Designing an antibody Fv against a J domain-containing protein from Emiliania huxleyi

Target sequence: MSQSPDLYERLQLAPSASADEVRKSYRRLALKHHPDKGGKPETFKSISEAYAVLSDTERRRMYDATGEAELA

Starting Fv, with each chain numbered sequentially: VH: EVKLEESGGGLVQPGGSMKLSCAASGFTFSFQHQDWVRQSPEKGLEWVAEIGNFFFGGATNYAESVKGRFTISRDDSRSVVYLQMNNLKPEDTGIYYCTGPLIDYWGQGTTLTVSS VL: DIVLTQSPASLAVSLGQRATISCRASESSSDDGEVLVNWFQQKAGQPPKFLIYANNELASGVPARFSGSGSGTDFSLIIHPVEEDDTAVYFCQQDDVLPTTFGGGTKLEIK

The two are predicted to dock like this:
């Protein structure tokens, strides 16, 4: 049965991560995996989508409550 | 080769408005977060604003000192970042750099002078 | 906001010697107890240039005579051996916590 990786797992974070921890993890992963620096586009997309949800207070609250988010 | 080229600076009176532009090339613009950072002798380097990449729908964040007065925006089809600055104050005087934290590149800067 | 305090404000070092520039963060941002600091070089009339990220990682094309160290809230940029081309102002930056903040700069001159 196919399942999408949890957004926190994409950023290598616990669900209890603070907003600052979410930003810090994203910055490190995005720099490491950026396609313009030789990273894989699908990996960069995965971490960027997770951060776009988890860095927005309302979208994060919805994700924590439902387990679902609209991704770009 | 990465290029970021700022323009639009100049002399403006307090309370006035100015719009800066930053033309970008040499990288995948829609994947990059873009920032404005300013520099003055009195305050040194100060982060001003950021705008998120395509995946963020262009979400923005601002330094407290400019909230409500400045608006950052981007046009991905033209690879340009803008900074609309309203109700300008003397303390906004400085060199304004367009920069991208994920590409580690700074433009040459454009100078804004807010003075009577 | 995390305030970054650099010292000294200026430094004169003889050619071939060691320059050490300090940056102190007003608080740690991480549960793991570490602020990550970037270092920039700015020569007269030029924009800043990226030197070191994440305390000790050299940016592409930066010579090995530049190095960074530190942990917790105390960080250093070390230049050894100093060359004439190193005359510049050096800035630290934290980019872990919004708002992103910079140190006040340290001017390095070669005697």
């Amino acid at each position: 049965m196919s399942q999408s990786p949890d957004l926190y797992e994409r950023l290598q974070l616990a669900p209890s991560a603070s907003a600052d921890e979410v930003r810090k993890s994203y910055r490190r992963l995005a720099l490491k995996h950026h396609p313009d620096k030789g990273g894989k586009p699908e990996t960069f997309k995965s971490i960027s989508e997770a951060y776009a949800v988890l860095s927005d207070t309302e979208r994060r609250r919805m994700y924590d409550a439902t387990g679902e988010a609209e991704l770009a | 080769e990465v290029k970021l080229e700022e323009s639009g600076g100049g002399l403006v009176q307090p309370g006035g408005s100015m719009k800066l532009s930053c033309a970008a090339s040499g990288f995948t613009f829609s994947f990059q977060h873009q920032d404005w950072v300013r520099q003055s002798p009195e305050k040194g380097l100060e982060w001003v604003a950021e705008i998120g990449n395509f995946f963020f729908g262009g979400a923005t964040n601002y330094a407290e000192s400019v909230k409500g007065r400045f608006t950052i925006s981007r046009d991905d089809s033209r690879s340009v970042v803008y900074l609309q600055m309203n109700n300008l104050k003397p303390e906004d005087t400085g060199i304004y750099y367009c920069t991208g934290p994920l590409i580690d590149y700074w433009g040459q800067g454009t100078t804004l002078t807010v003075s009577s | 906001d995390i305030v970054l305090t650099q010292s000294p404000a200026s430094l004169a070092v003889s050619l071939g010697q060691r320059a050490t520039i300090s940056c102190r963060a007003s608080e740690s941002s991480s549960d793991d107890g570490e602020v990550l600091v970037n270092w920039f070089q700015q020569k007269a009339g030029q924009p800043p240039k990226f030197l070191i990220y994440a305390n000790n990682e050299l940016a592409s094309g930066v010579p090995a005579r530049f190095s960074g160290s530190g942990s917790g809230t105390d960080f250093s940029l070390i230049i050894h051996p100093v060359e004439e081309d190193d005359t510049a102002v050096y800035f630290c930056q934290q980019d872990d916590v919004l708002p992103t903040t910079f140190g006040g700069g340290t001017k390095l001159e070669i005697k």

None of these antibodies has been made or assayed, so all structures and effects on binding are computed predictions.

Mutant 1. What happens with heavy-chain p.Phe27Ile in CDR-H1 and light-chain p.Ser30Tyr in CDR-L1?

Result: Predicted binding is essentially unchanged, and the starting design remains the baseline. Neither design can be placed reliably on the target, so there are no contacts to compare.

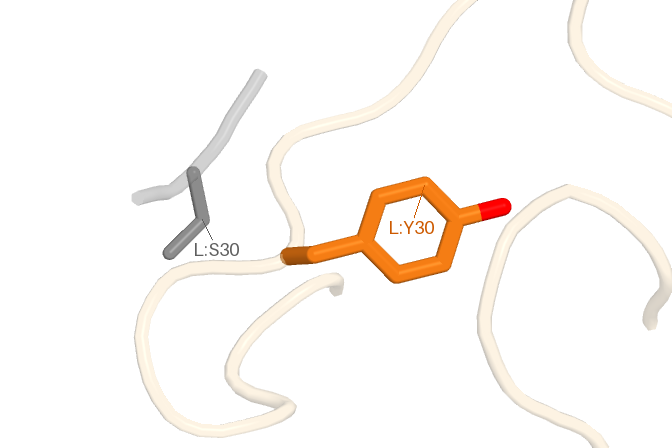
Light-chain p.Ser30Tyr, with the old binder overlaid on the new pose and no target residue near enough to draw; close-ups show old side chains in gray, new ones in orange and target residues in blue. Each close-up shows one of several predicted models, with close polar atoms joined by dashes; the discussion ignores those that don't recur across predictions.

Mutant 2. How does the Fv respond to heavy-chain p.Phe31Leu together with light-chain p.Glu34Ile, p.Leu36Asp and p.Asp96Glu?

Result: This mutant is superior by the score and becomes the baseline. A credible binding mode now appears. Heavy-chain Leu31, in CDR-H1, rests against target Phe44 and makes a backbone hydrogen bond to target His34. In CDR-L1, Ile34 makes a backbone hydrogen bond to target Lys24, and Asp36 forms a salt bridge with target Arg28. Glu96 in CDR-L3 also pairs with that arginine, lying against both it and Lys24. Acidic side chains plausibly suit this basic helix, but no single mutation can take the credit.

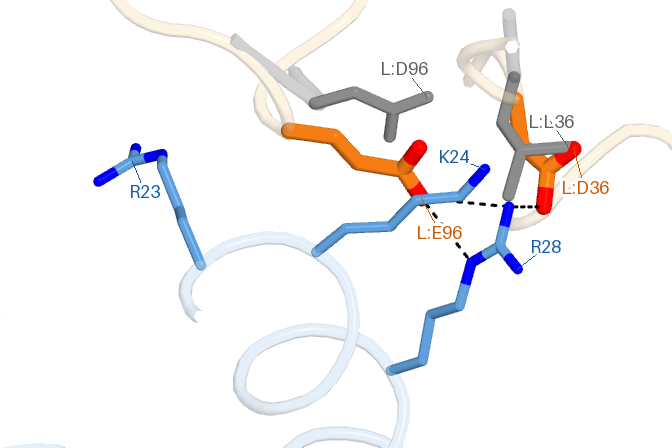
Light-chain p.Asp96Glu and p.Leu36Asp with target Arg23, Lys24 and Arg28.

Mutant 3. What does heavy-chain p.Ile103Thr do in CDR-H3?

Result: It scores level with the baseline and is not kept. The isoleucine only grazes target His34 and Asp36, and the smaller, polar threonine has no lasting contact, so little seems to be at stake. Elsewhere, heavy-chain Asn53 gains a hydrogen bond to target Tyr26, while light-chain Asp31 comes near the like-charged target Glu21.

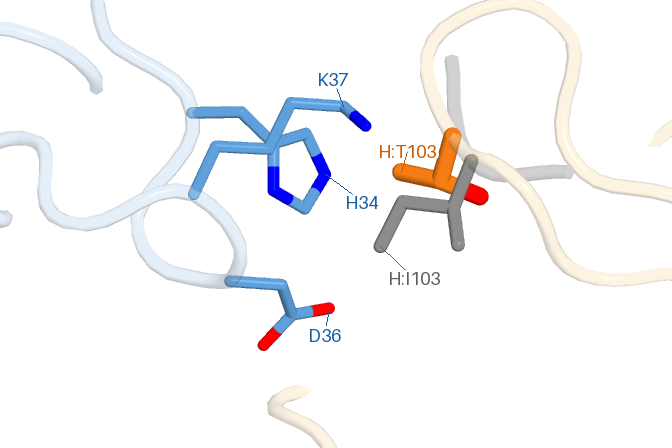
Heavy-chain p.Ile103Thr with target His34, Asp36 and Lys37.

Mutant 4. What follows from heavy-chain p.Phe56Asn in CDR-H2 plus light-chain p.Val97Lys in CDR-L3?

Result: Predicted binding stays about the same, and the baseline stands. Heavy-chain Phe56 sits against target Tyr26 and Tyr51, whereas asparagine merely brushes target Tyr51, Ala52 and Ser55. Light-chain Val97 has only glancing contact with target Asp20 and Arg23, but lysine lies against Asp20 and forms a salt bridge with it. Meanwhile, light-chain Glu96 loses its bridge to target Arg28. The gains and losses may cancel.

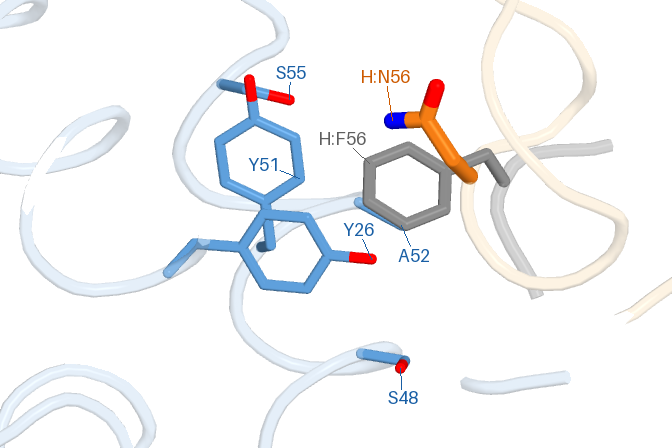
Heavy-chain p.Phe56Asn with target Tyr26, Ser48, Tyr51, Ala52 and Ser55.

Mutant 5. How does light-chain p.Asp32Ser in CDR-L1 compare?

Result: The score hardly moves, so the aspartate stays. It sits close to target Asp20, another negative charge, while the neutral serine just skims target Ser18, Asp20 and Glu21. Removing the like charge brings no evident benefit, perhaps because water screens the repulsion.

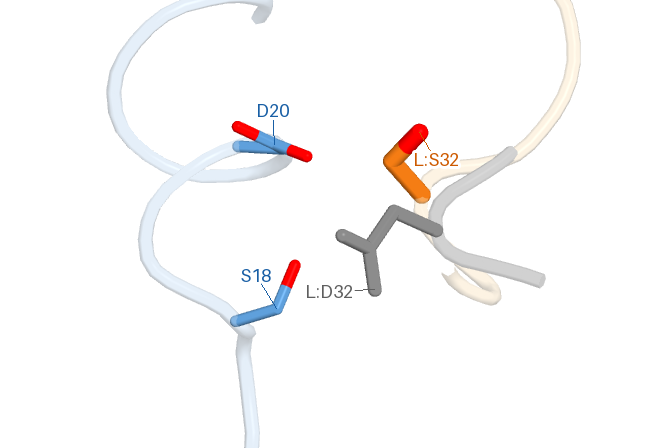
Light-chain p.Asp32Ser with target Ser18 and Asp20.

Mutant 6. What is the effect of heavy-chain p.Leu102Phe in CDR-H3?

Result: The mutant is expected to be a stronger binder and is the new baseline. Leucine and phenylalanine both nestle against target Ala30, Leu31 and His34, where a helix runs into a loop. Since the partners are the same, the likely advantage is that the broader aromatic ring covers this largely nonpolar patch more fully.

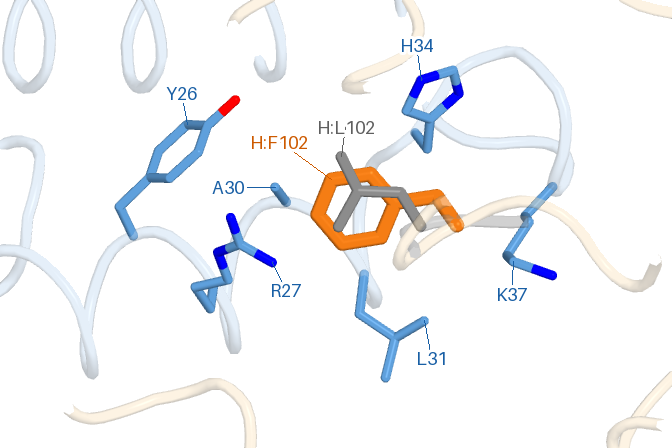
Heavy-chain p.Leu102Phe with target Tyr26, Arg27, Ala30, Leu31, His34 and Lys37.

Mutant 7. What comes of heavy-chain p.Thr28Leu in CDR-H1?

Result: It is neither superior nor inferior by the score, and threonine is retained. Threonine hydrogen-bonds to target Asp36 through both backbone and side chain. Leucine keeps the backbone bond and replaces the other with packing against target Pro35 and Asp36, apparently an even trade.

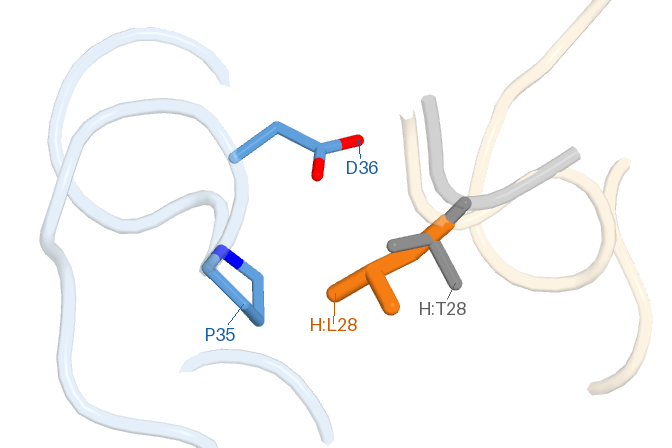
Heavy-chain p.Thr28Leu with target Pro35 and Asp36.

Mutant 8. And if heavy-chain p.Thr28Leu is paired with light-chain p.Val37Leu in CDR-L1?

Result: The pair scores far below the baseline and is dropped. No dependable placement remains, so the heavy-chain bonds to target Asp36 are no longer seen. Because the heavy-chain mutation is neutral alone, suspicion falls on light-chain Leu37 or on the combination. The valine it replaces has no regular target contact, so contacts do not explain the loss; the larger leucine might disturb the loop's shape.

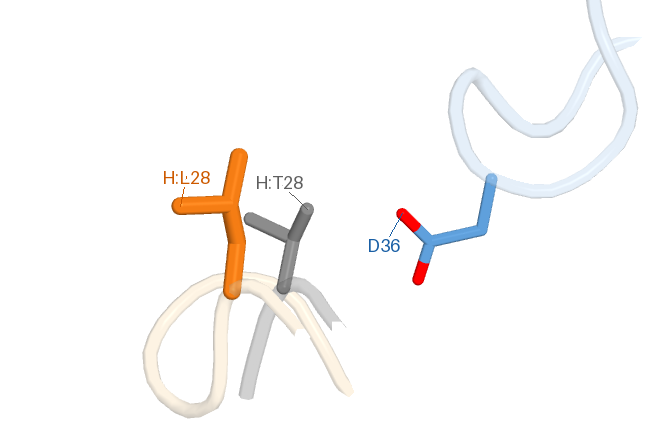
Heavy-chain p.Thr28Leu, overlaid on the baseline's pose, with target Asp36.

Mutant 9. How does light-chain p.Asp31Asn in CDR-L1 fare?

Result: Predicted binding is about unchanged, as is the baseline. The aspartate has no persistent partner, and its neutral counterpart only brushes target Asp20 and Lys24. The charge here seems to matter little.

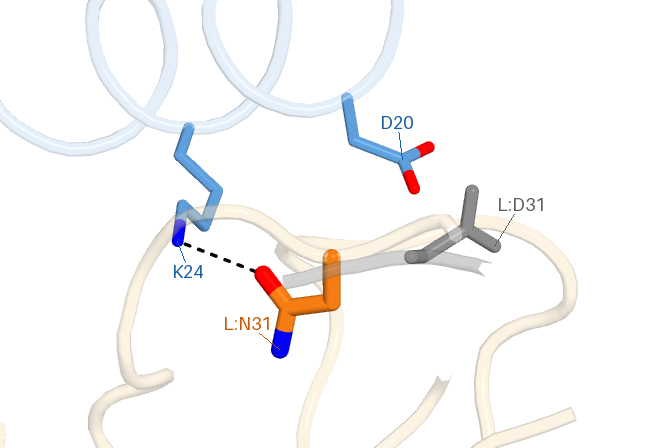
Light-chain p.Asp31Asn with target Asp20 and Lys24.

Mutant 10. What does light-chain p.Leu98Lys do in CDR-L3?

Result: A much weaker binder is expected, and leucine stays. Light-chain Leu98 lies against target Arg23, but with lysine the Fv has no convincing position on the target. An arginine's hydrocarbon stem can support a nonpolar neighbour, whereas a second positive charge is probably repelled.

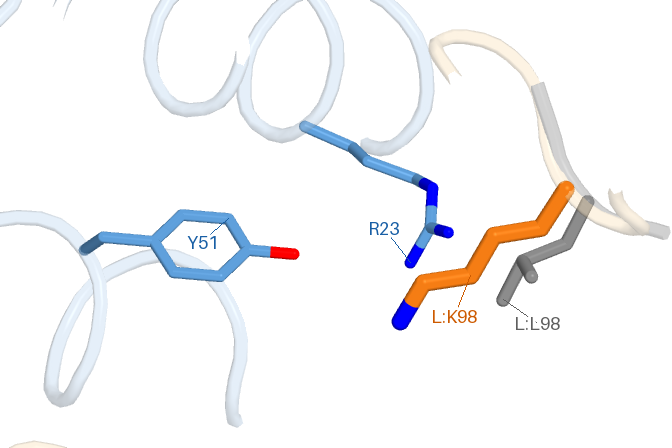
Light-chain p.Leu98Lys, overlaid on the baseline's pose, with target Arg23 and Tyr51.

Mutant 11. What happens when heavy-chain p.Glu50Arg, p.Phe55Ala and p.Phe102Ile are combined with light-chain p.Asp95Tyr?

Result: Predicted binding is greatly reduced, and none of the four is kept. In the baseline, heavy-chain Glu50 in CDR-H2 forms salt bridges with target Arg23 and Arg27. Light-chain Asp95 in CDR-L3 also bridges to that Arg27 and makes a backbone hydrogen bond to Arg23. Heavy-chain Phe55 covers target Phe44, Lys45 and Ser48, and heavy-chain Phe102 covers target Ala30, Leu31 and His34.

The mutant, which has no reliable binding mode, reverses one charge, removes another and gives up two rings. Losing the acids opposite the arginines is a plausible cause, but the effects cannot be separated.

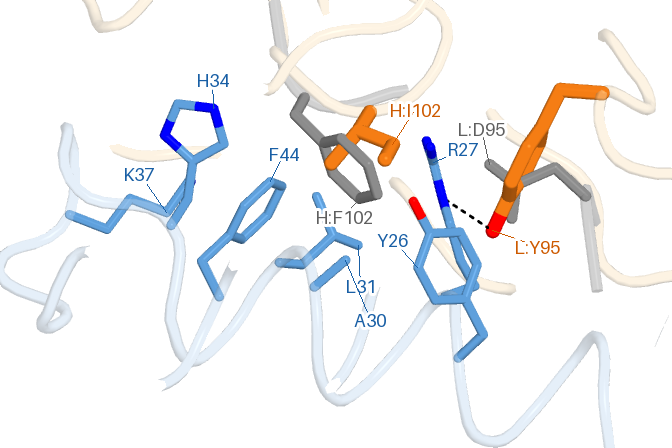
Heavy-chain p.Phe102Ile and light-chain p.Asp95Tyr with target Tyr26, Arg27, Ala30, Leu31, His34, Lys37 and Phe44.

Mutant 12. What about heavy-chain p.Asp104Tyr in CDR-H3 with light-chain p.Asp31Thr?

Result: This mutant is far inferior by the score and is set aside. Its position on the target is uncertain. Heavy-chain Asp104 forms a salt bridge with target Lys37, which uncharged tyrosine cannot reproduce. Light-chain Asp31 has no firm contact and tolerates asparagine, so the heavy-chain mutation is the likelier cause, although threonine is not tested alone.

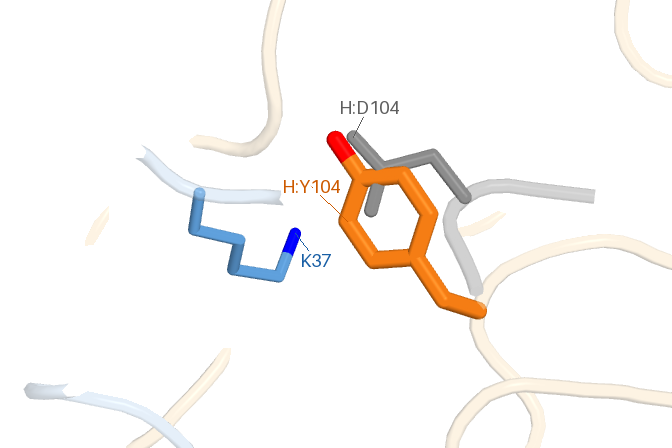
Heavy-chain p.Asp104Tyr, overlaid on the baseline's pose, with target Lys37.

Mutant 13. How do heavy-chain p.Gln32Leu in CDR-H1 and p.Phe55Leu in CDR-H2 act together?

Result: Predicted binding falls sharply, and the baseline holds. The mutant yields no trustworthy complex. Heavy-chain Gln32 leans on target His34 and hydrogen-bonds to target Asp36, a bond that leucine's side chain cannot make. The other mutation removes the ring lying against target Phe44, Lys45 and Ser48. Either or both could be responsible.

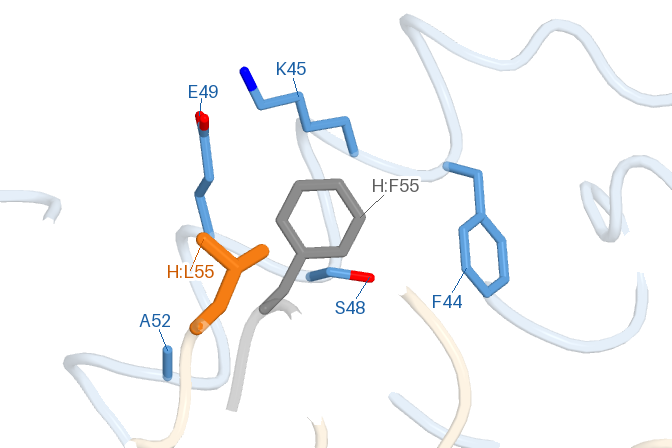
Heavy-chain p.Phe55Leu with target Phe44, Lys45, Ser48, Glu49 and Ala52.

Mutant 14. What does heavy-chain p.Asp104Arg do by itself?

Result: It scores far below the baseline, so aspartate remains. Arginine puts a bulky positive group in place of the salt-bridge partner of target Lys37, and the Fv no longer docks convincingly. Together with the tyrosine in mutant 12, this suggests that the position needs a compact, negative side chain.

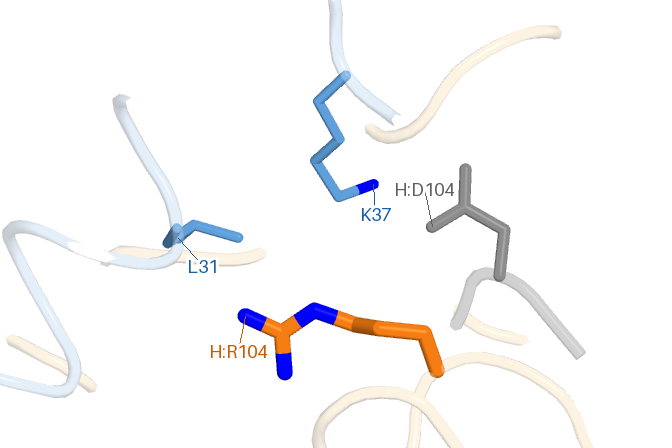
Heavy-chain p.Asp104Arg, overlaid on the baseline's pose, with target Leu31 and Lys37.

Mutant 15. What follows from heavy-chain p.His33Asp in CDR-H1 with p.Phe55Asn in CDR-H2?

Result: Predicted binding is greatly improved, and both mutations enter the baseline. Heavy-chain Asp33 keeps the histidine's hydrogen bond to target Tyr26 but not its packing. Heavy-chain Asn55 still lies against target Lys45 and Ser48 but no longer against Phe44. The unmutated heavy-chain Asn53 now packs against that phenylalanine and hydrogen-bonds to target Tyr26.

Smaller side chains may let the loops settle better, and a carboxylate is a good acceptor for a tyrosine hydroxyl. Still, neither mutation is tested alone, and the Asn53 hydrogen bond also appears in mutant 3 without a gain.

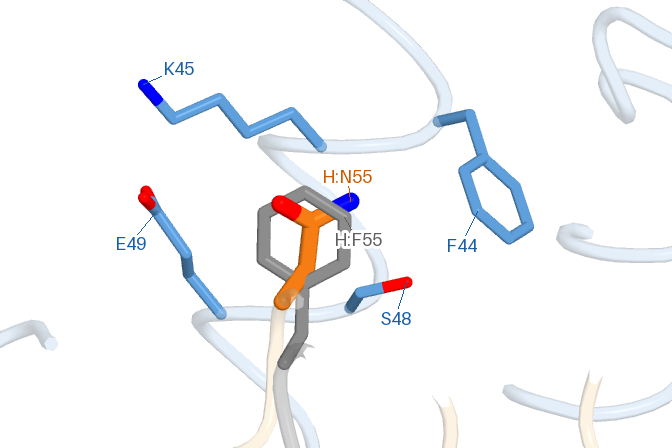
Heavy-chain p.Phe55Asn with target Phe44, Lys45, Ser48 and Glu49.

Mutant 16. What is the effect of heavy-chain p.Asp33Ser with the light-chain framework mutation p.Tyr53Phe?

Result: The mutant is expected to be a far weaker binder and is not carried forward. It cannot be placed with confidence. Serine is uncharged and shorter than either aspartate or histidine, so it may fail to reach target Tyr26. Light-chain Tyr53 rests on target Leu31, and phenylalanine keeps the ring but lacks the hydroxyl. The lost hydrogen bond is the simpler explanation, though the framework change is not ruled out.

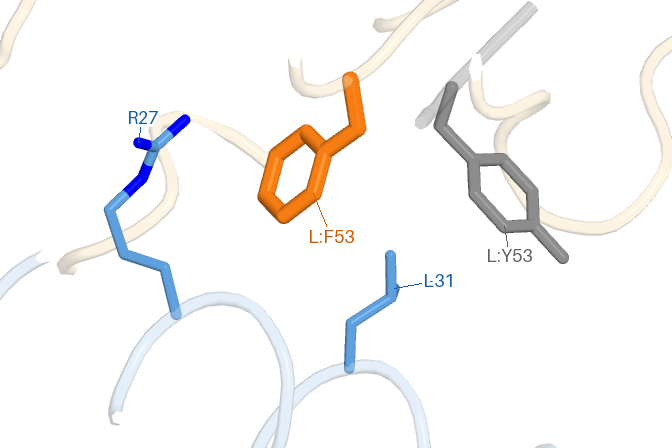
Light-chain p.Tyr53Phe with target Arg27 and Leu31.

Mutant 17. How does heavy-chain p.Asn55Leu perform alongside light-chain p.Asp32Ser?

Result: The two designs score about alike, and the baseline is retained. Heavy-chain Leu55 adds target Phe44 to the asparagine's contacts with Lys45 and Ser48. Light-chain Asp32 lies against the like-charged target Glu21 and makes a backbone hydrogen bond to target Lys24; serine loses the Glu21 contact but still hydrogen-bonds to the lysine. Elsewhere, heavy-chain Asp33 gains packing with target Tyr26, and light-chain Val97 with target Lys24. Leucine's acceptance at heavy-chain position 55 hints that p.Gln32Leu is the trouble in mutant 13, although the backgrounds differ.

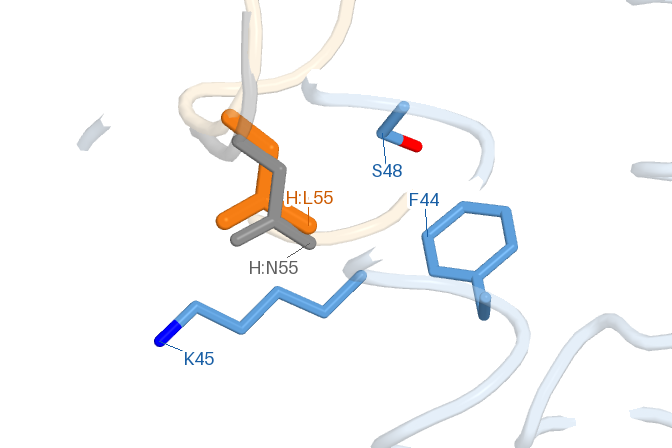
Heavy-chain p.Asn55Leu with target Phe44, Lys45 and Ser48.

The best design overall is mutant 15, which scores far above the start and has a moderately confident predicted interface. It carries heavy-chain p.Phe31Leu, p.His33Asp, p.Phe55Asn and p.Leu102Phe, and light-chain p.Glu34Ile, p.Leu36Asp and p.Asp96Glu.

Final Fv: VH: EVKLEESGGGLVQPGGSMKLSCAASGFTFSLQDQDWVRQSPEKGLEWVAEIGNFNFGGATNYAESVKGRFTISRDDSRSVVYLQMNNLKPEDTGIYYCTGPFIDYWGQGTTLTVSS VL: DIVLTQSPASLAVSLGQRATISCRASESSSDDGIVDVNWFQQKAGQPPKFLIYANNELASGVPARFSGSGSGTDFSLIIHPVEEDDTAVYFCQQDEVLPTTFGGGTKLEIK

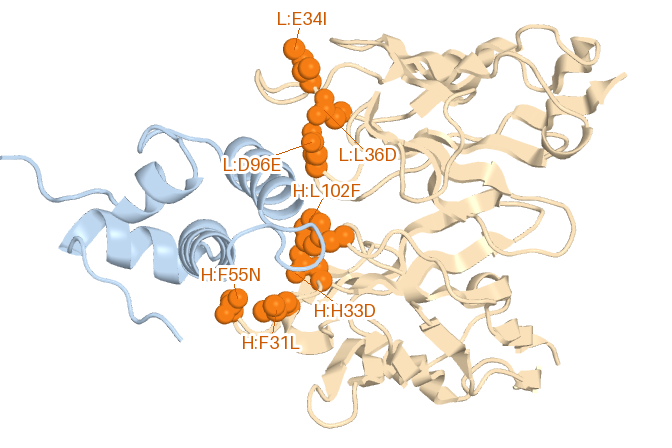
The whole final complex, with the target in pale blue, the binder in pale orange and side chains that differ from the start as orange spheres.

The predictions favor acidic side chains opposite the target's basic residues. Heavy-chain Glu50 faces target Arg23 and Arg27, light-chain Asp95 faces target Arg27, light-chain Asp36 and Glu96 face target Arg28, and heavy-chain Asp104 faces target Lys37. They also favor an aromatic ring at heavy-chain 102 over target Ala30, Leu31 and His34, and nonpolar packing from heavy-chain Leu31 on target Pro35 and Phe44 and from light-chain Leu98 on target Arg23. Hydrogen-bonding side chains complete the fit, with heavy-chain Asp33 and Asn53 at target Tyr26 and heavy-chain Gln32 at target Asp36.

Conservative changes at light-chain 31 and 32 make little predicted difference, nor do threonine at heavy-chain 103 or leucine at heavy-chain 28 or 55. The predictions argue most clearly against a positive charge at heavy-chain 104 or light-chain 98. With less certainty, since the mutations come in groups, they disfavor enlarging light-chain Val37, removing the acids that face the target's arginines, or giving up the hydrogen bonds to target Tyr26 and Asp36 at heavy-chain 33 and 32.